# Tuning a nanobody interface against P30636

The starting design is a 120-residue nanobody that lies along a strand of its target, the protein with UniProt accession P30636, with CDR3 reaching over the neighboring surface.

Target sequence: MSKKLKPFEILEDSCASVCIWLNGEPTAISNRAENLWNKAKYRVATDGAVNEILKRKSFVEWPHIICGDFDSINKQIDTKNAKVVHLPDQDYTDLSKSVQWCLEQKTLTSWEFENIVVLGGLNGRFDHTMSTLSSLIRFVDSQTPVIVLDSRNLVLAVPTGDSNLDVNLEMTTKMCGIIPIVQKETIVSSIGLKYEMENLALEFGKLISTSNEVTTSQVFLKSSSSLIFSIELENWVYKLDSL

Starting nanobody: EVQLVESGGGLVQPGRSLTLSCAASGFTFSSYYYGWYRQAPGKQRELVAAITESGKLYADSVKGRFTISRDNAKNSIYLQMNSLRPEDTALYYCARYTEGSWTSSGFDYWGQGTQVTVSS

The predicted pose of the binder on its target:
Amino acid sequence: MSKKLKPFEILEDSCASVCIWLNGEPTAISNRAENLWNKAKYRVATDGAVNEILKRKSFVEWPHIICGDFDSINKQIDTKNAKVVHLPDQDYTDLSKSVQWCLEQKTLTSWEFENIVVLGGLNGRFDHTMSTLSSLIRFVDSQTPVIVLDSRNLVLAVPTGDSNLDVNLEMTTKMCGIIPIVQKETIVSSIGLKYEMENLALEFGKLISTSNEVTTSQVFLKSSSSLIFSIELENWVYKLDSL
Amino acid sequence: EVQLVESGGGLVQPGRSLTLSCAASGFTFSSYYYGWYRQAPGKQRELVAAITESGKLYADSVKGRFTISRDNAKNSIYLQMNSLRPEDTALYYCARYTEGSWTSSGFDYWGQGTQVTVSS
């Protein structure tokens, strides 16, 4: 049975989300990201993000949770009413630990949410961007979708098997990529792209699909391994002005 | 040494068919993937179709009308073009794929091209 993926739901007012502010890179956060953060049902900041949130205190809500390793949490940070959660495992990234903790709250507490939105992790140090993609693949089979967003990009993992991806064409330039980041040959078939694939073998270091384009609001993907799907977001400022 | 030679272009009426061929020589044909690109007057070169060992990729503008195939025994790649339209008018190039993205500079050798003109 095909999986239904609805990554643009995070941009709708009716969607209950956990928002993770992953790091403090100042150029990664847009007005769209600030709005998503403020509207989130649960706001989780990693310790690396707290200083950037403080700089923006007139524009963004304070976190419900501040999490990280022991050494970072002990800095002179005014946590105010945020709950501090110590995630000390040095073998996992801040993103992986934060997502795992959030998922555990659905079973360990009364937390109810439909998706996890991650701000940051696509800018700054490139190795952190690669780590973000690795974490997306790690959680690809979670019943709660994990979506990474910055000012220009919406990025998610697509699982093995058949998937139907709902795309809000009004919110995107339609430019997209299908990236076979899993370390093996990935056979892909698609419907709803400018360049349709028919059992095409993709493999990182051999053949990838960049500069593709979504042509319909429902994109079908059949894949033999997990994929990274990226899509470029429309600039809300210019789009609102042109309406 | 490496050569890709296209043939089969011509002038045809809308709704008709053509088959393009690309003969490859000077390398181990079965070790590579291939694509067909086209360039219309005043336009950028665009990918039309590509083929791996058994997988295929098509531009949505030609899917259902065009079929790419390969014959490893004849060192040849083909493009069957059915239901031709005036907008298919272009110079068509065969190209050998090395690595990267289909829509970028992932191709290392190109043929000289064969002209297809669809006009009533």

All structures and outcomes here come from computation, not from experiment. Numbering runs sequentially along each chain, without an antibody scheme, and every residue numbered above 120 belongs to the target.

Binder K56, Y58 and D60 pair backbone to backbone with target E198, E196 and K194. Around them, binder L47, L57 and A59 cover target Y195, while T52, L57 and W102 meet target L200. In CDR3, Y97 and G100 hydrogen-bond to the backbone of target K206, and S101 bonds to target T210.

## Round 1: Y34M + T52Y + S54Q + E99S

Y34M + T52Y + S54Q + E99S scores far above the starting design. Where T52 rested on target L200, the larger tyrosine lies against A201. Binder Y33 gains a hydrogen bond to the A201 backbone and contact with L207, and K63 forms a salt bridge with target E196.

M34 makes no lasting contact, and Q54 and S99 only graze the target. Better aromatic coverage of the hydrophobic patch is a plausible explanation, though no substitution is isolated. This design becomes the current lead.

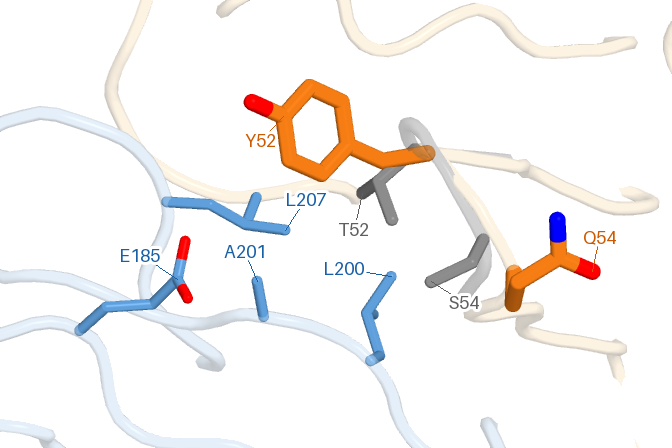
T52Y and S54Q near target E185, L200, A201 and L207, with old side chains in gray, new ones in orange and target residues in blue. Here and below, any dashes link polar atoms that lie close in one sampled model; the text follows the consensus of the predictions, so the two can differ.

## Round 2: K63R + S101I + S105E

With K63R + S101I + S105E, predicted binding is sharply reduced. In the current lead, S101 hydrogen-bonds to target I208 and T210; isoleucine loses those bonds and only brushes the surface. Binder L47 and T103 also come away from target Y195.

R63 keeps the salt bridge to E196, and position 105 has no steady partner before or after. A poor fit of isoleucine may therefore contribute, but the effects cannot be separated. None is kept.

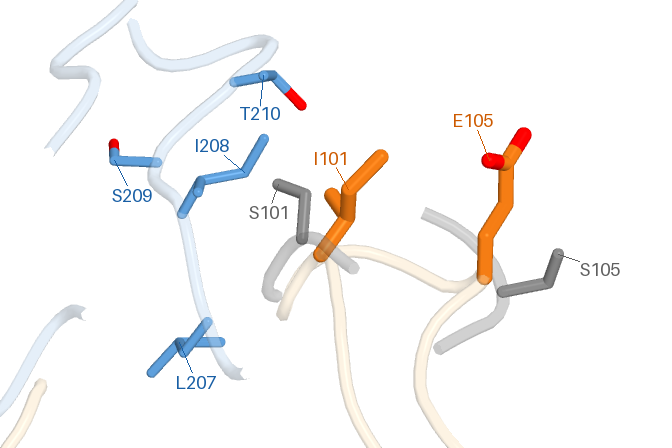
S101I and S105E, shown with target L207, I208, S209 and T210.

## Round 3: S31D + Q54K + T98P

S31D + Q54K + T98P is expected to hurt. D31 sits outside the interface, K54 only skims target E198 and N199, and P98 gives up a faint contact with target K206. Binder G100 gains a backbone bond to L207, while S101 loses its bond to the T210 backbone. Proline restricts the main chain and may be shifting CDR3. The current lead stands.

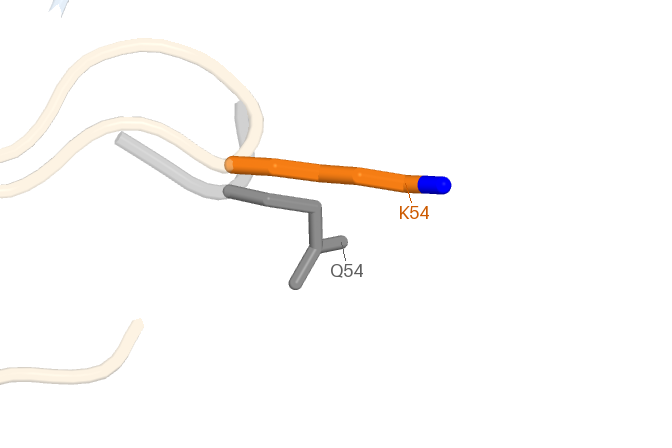
Q54K, with no target residue near enough to draw.

## Round 4: K63R + S104P

The pair K63R + S104P scores below the current lead. Arginine still touches target E196, but without the lysine's salt bridge. Position 104 has no stable contact as either residue, yet binder G100 loses its backbone bonds to target K206 and I208. Either the lost charge pair or the loosened loop could account for the decline, and both substitutions are dropped.

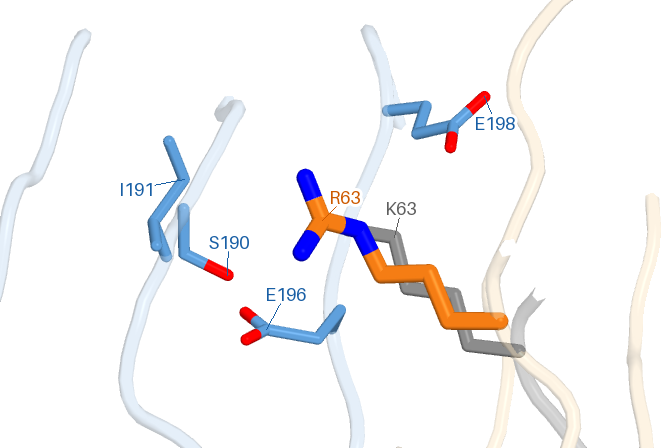
K63R beside target S190, I191, E196 and E198.

## Round 5: Q54K + S104P

Combining Q54K + S104P is expected to reduce affinity. Lysine, like glutamine, hardly reaches target E198, and P104 finds no partner. The losses lie elsewhere: binder L57 leaves M197, T103 leaves Y195, and S101 loses its bond to the T210 backbone. The effect appears indirect, and the pair is set aside.

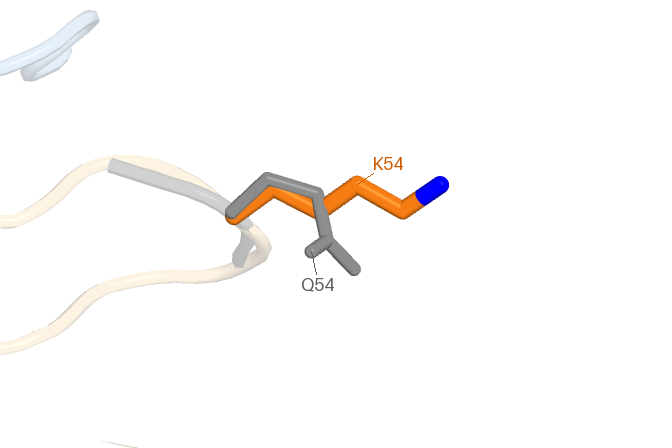
The Q54K site, without any target residue in drawing range.

## Round 6: Y58S

Y58S leaves predicted binding essentially unchanged. Serine gives up the ring's contact with target E198 but preserves the backbone hydrogen bond to E196. This suggests that position 58 contributes mainly through strand pairing, which does not require an aromatic side chain. The current lead keeps its tyrosine.

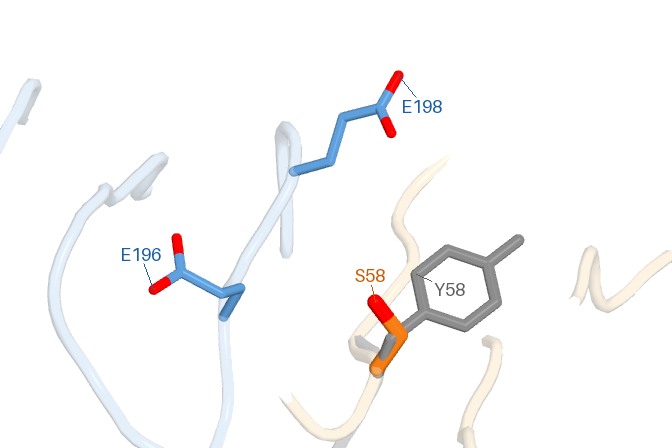
Y58S next to target E196 and E198.

## Round 7: M34Y + A59V + S99T + T103V

Predicted binding improves with M34Y + A59V + S99T + T103V. V59 reaches target K194 as well as Y195, and T99 settles against target K206, which serine only grazed. V103 keeps the threonine's contacts with Y195 and S211 but loses its hydrogen bond to the T210 backbone. The restored Y34 remains off the interface.

These small branched side chains may fit more snugly against the target's tyrosine ring and lysine stems, although the credit belongs to the set. All four pass into the current lead.

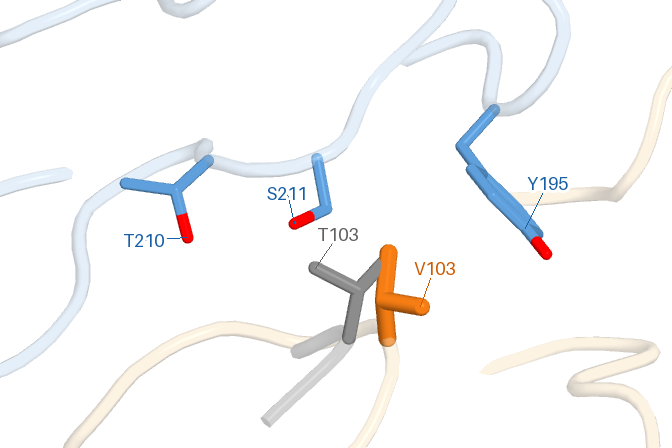
T103V with target Y195, T210 and S211.

## Round 8: K63R

On its own, K63R scores slightly below the current lead. Arginine keeps the salt bridge to target E196, adds another to E198 and hydrogen-bonds to the S190 backbone. These local gains do not explain the result. Binder W102 does lose contact with target L200, which might offset them, since exposed charge pairs often contribute little. Lysine stays.

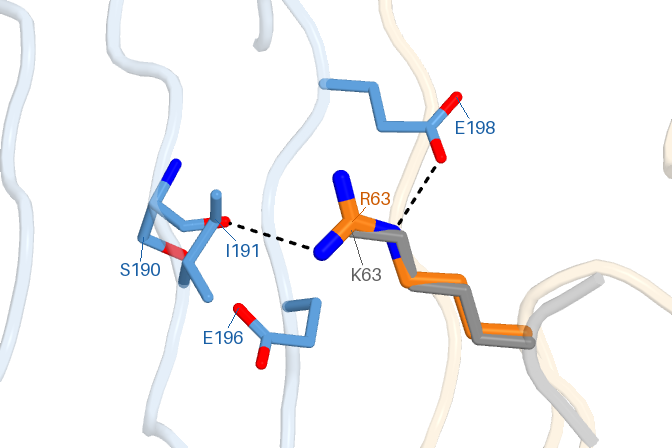
K63R among target S190, I191, E196 and E198.

## Round 9: S31D + A50V + Q54K

S31D + A50V + Q54K scores about level with the current lead. D31 has no steady partner, V50 just brushes target L200, and K54 is as marginal at E198 as glutamine was. Elsewhere, binder Y97 gains contact with L207 while W102 loses L200 and V103 loses Y195, so gains and losses may cancel. Nothing is carried forward.

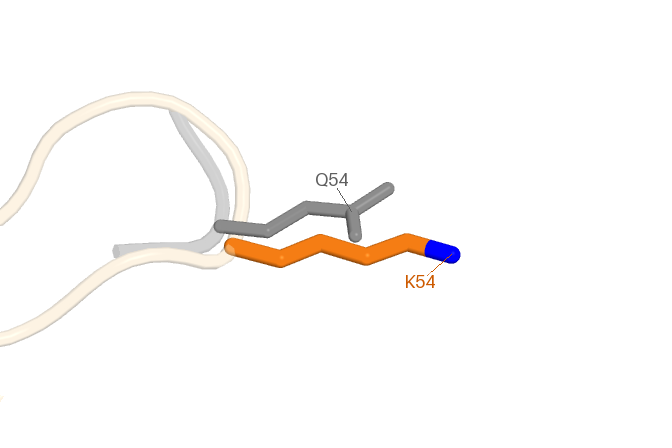
Q54K, with no target residue close enough to appear.

## Round 10: S104P

Taken alone, S104P is expected to make little difference. Neither serine nor proline engages the target steadily. Binder Y52 shifts from target A201 to L200 and L207 while L57 leaves L200, with no evident net benefit. Proline seems tolerated in this background, but it is not adopted.

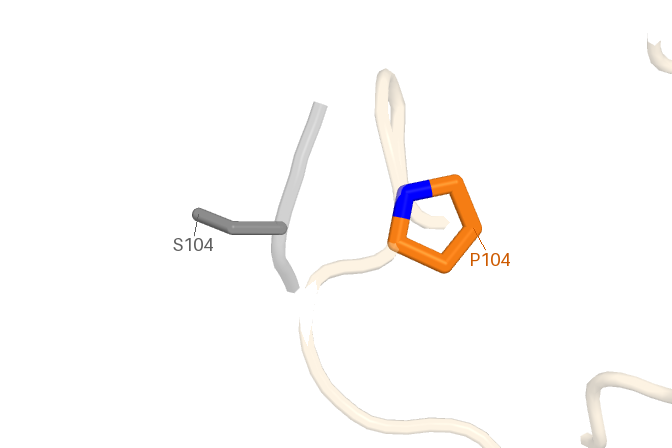
S104P, with no target residue within drawing distance.

## Round 11: Q54K + S101V

Q54K + S101V is expected to enhance affinity. Where glutamine skimmed target E198, lysine now forms a salt bridge with E185 and a backbone hydrogen bond with A201. Binder E53 no longer sits close to the like-charged E185, and Y52 moves onto L200 and L207. V101 loses the serine's hydrogen bonds to target T210, but W102 now bonds to that residue's backbone.

Q54K made no such salt bridge in earlier rounds, so its value seems to depend on context, perhaps on how CDR3 sits with valine. The pair joins the current lead.

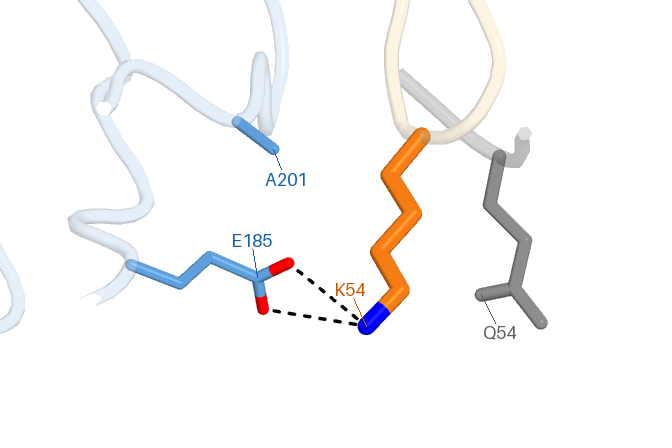
Q54K with target E185 and A201.

## Round 12: E53Y + K63R + V101S

Predicted binding is reduced by E53Y + K63R + V101S. Y53, like the glutamate before it, has no lasting contact. R63 forms a salt bridge with target E198, which lysine only grazed, and S101 recovers a hydrogen bond to T210.

The contacts offer no clear reason for the decline. It is consistent with a preference for V101 or K63, without isolating either, and the current lead is retained.

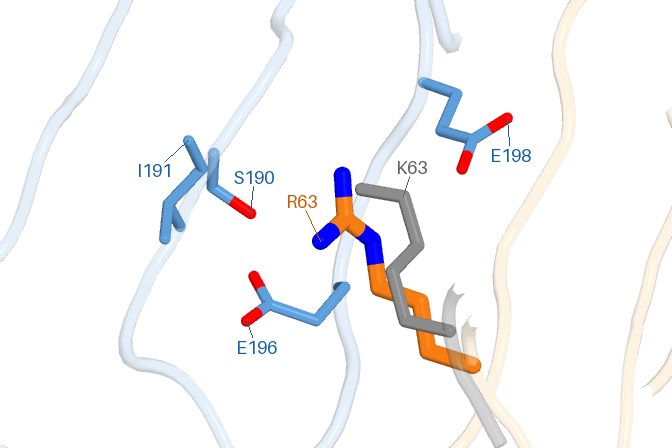
K63R alongside target S190, I191, E196 and E198.

## Round 13: Y52D

The single substitution Y52D scores far below the current lead. Aspartate hydrogen-bonds to the backbone of target A201 but abandons the ring's packing against L200 and L207. Binder K54 also loses its salt bridge to E185 and its backbone bond to A201.

A short carboxylate is poor cover for leucines, and its charge may be unwelcome near E185. The tyrosine, which probably also helps position K54, stays.

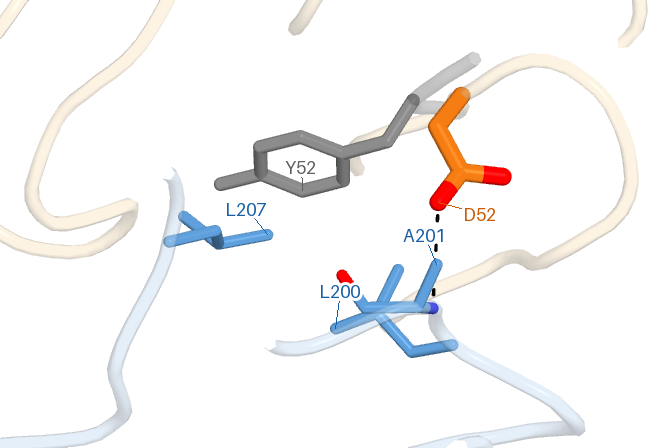
Y52D near target L200, A201 and L207.

## Round 14: Y58H + V103F

Together, Y58H + V103F are expected to hurt. Histidine keeps the backbone bond to target E196 and adds a hydrogen bond to E198. Phenylalanine extends beyond Y195 to T210 and S211, but binder L57 and W102 both lose Y195, and W102 also loses I208.

Since position 58 tolerated serine earlier, crowding by F103 is the more tempting inference, though it is not tested alone. Neither substitution is kept.

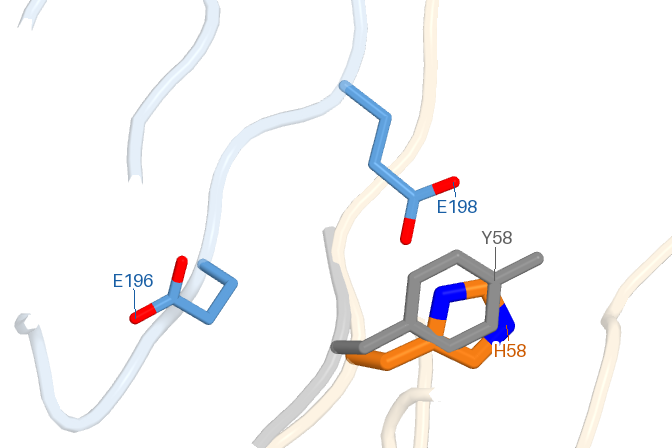
Y58H beside target E196 and E198.

## The resulting design

The best design is the one from round 11. It scores far above the start, and its interface is predicted with confidence. Its net substitutions are T52Y + S54K + A59V + E99T + S101V + T103V.

Final nanobody: EVQLVESGGGLVQPGRSLTLSCAASGFTFSSYYYGWYRQAPGKQRELVAAIYEKGKLYVDSVKGRFTISRDNAKNSIYLQMNSLRPEDTALYYCARYTTGVWVSSGFDYWGQGTQVTVSS

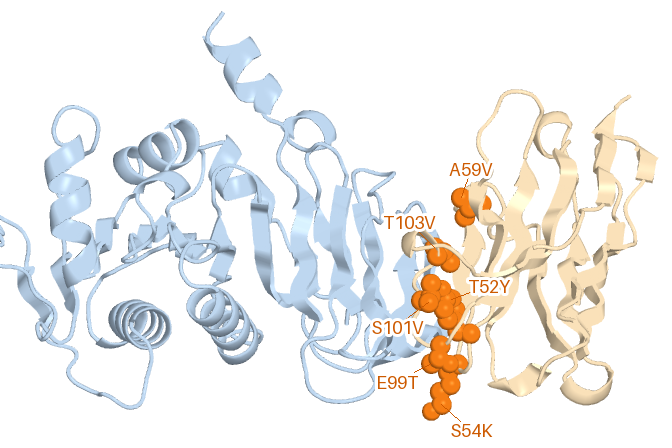
The whole final complex, with the target in pale blue, the binder in pale orange and side chains that differ from the start as orange spheres.

## What this target wants from a binder

The predictions favor backbone pairing through binder positions 54, 56, 58 and 60, flanked by closely fitted hydrophobic side chains. An aromatic ring at 52 covers target L200 and L207, and W102 spans the surface from Y195 to T210. Binder L47, L57 and V103 supply aliphatic packing around Y195.

They also favor lysine at 54 when it can reach target E185, seen here only alongside V101. Small branched residues at 59, 99 and 103 are favored as a group, while the side chain at 58 seems less important.

The clearest thing to avoid is aspartate at 52. Arginine at 63 is slightly unfavorable, and isoleucine at 101, proline at 98 and phenylalanine at 103 are suspect, though tried only in combinations. Extra polar contacts are not expected to help when they come at the expense of the packing around Y52 and W102.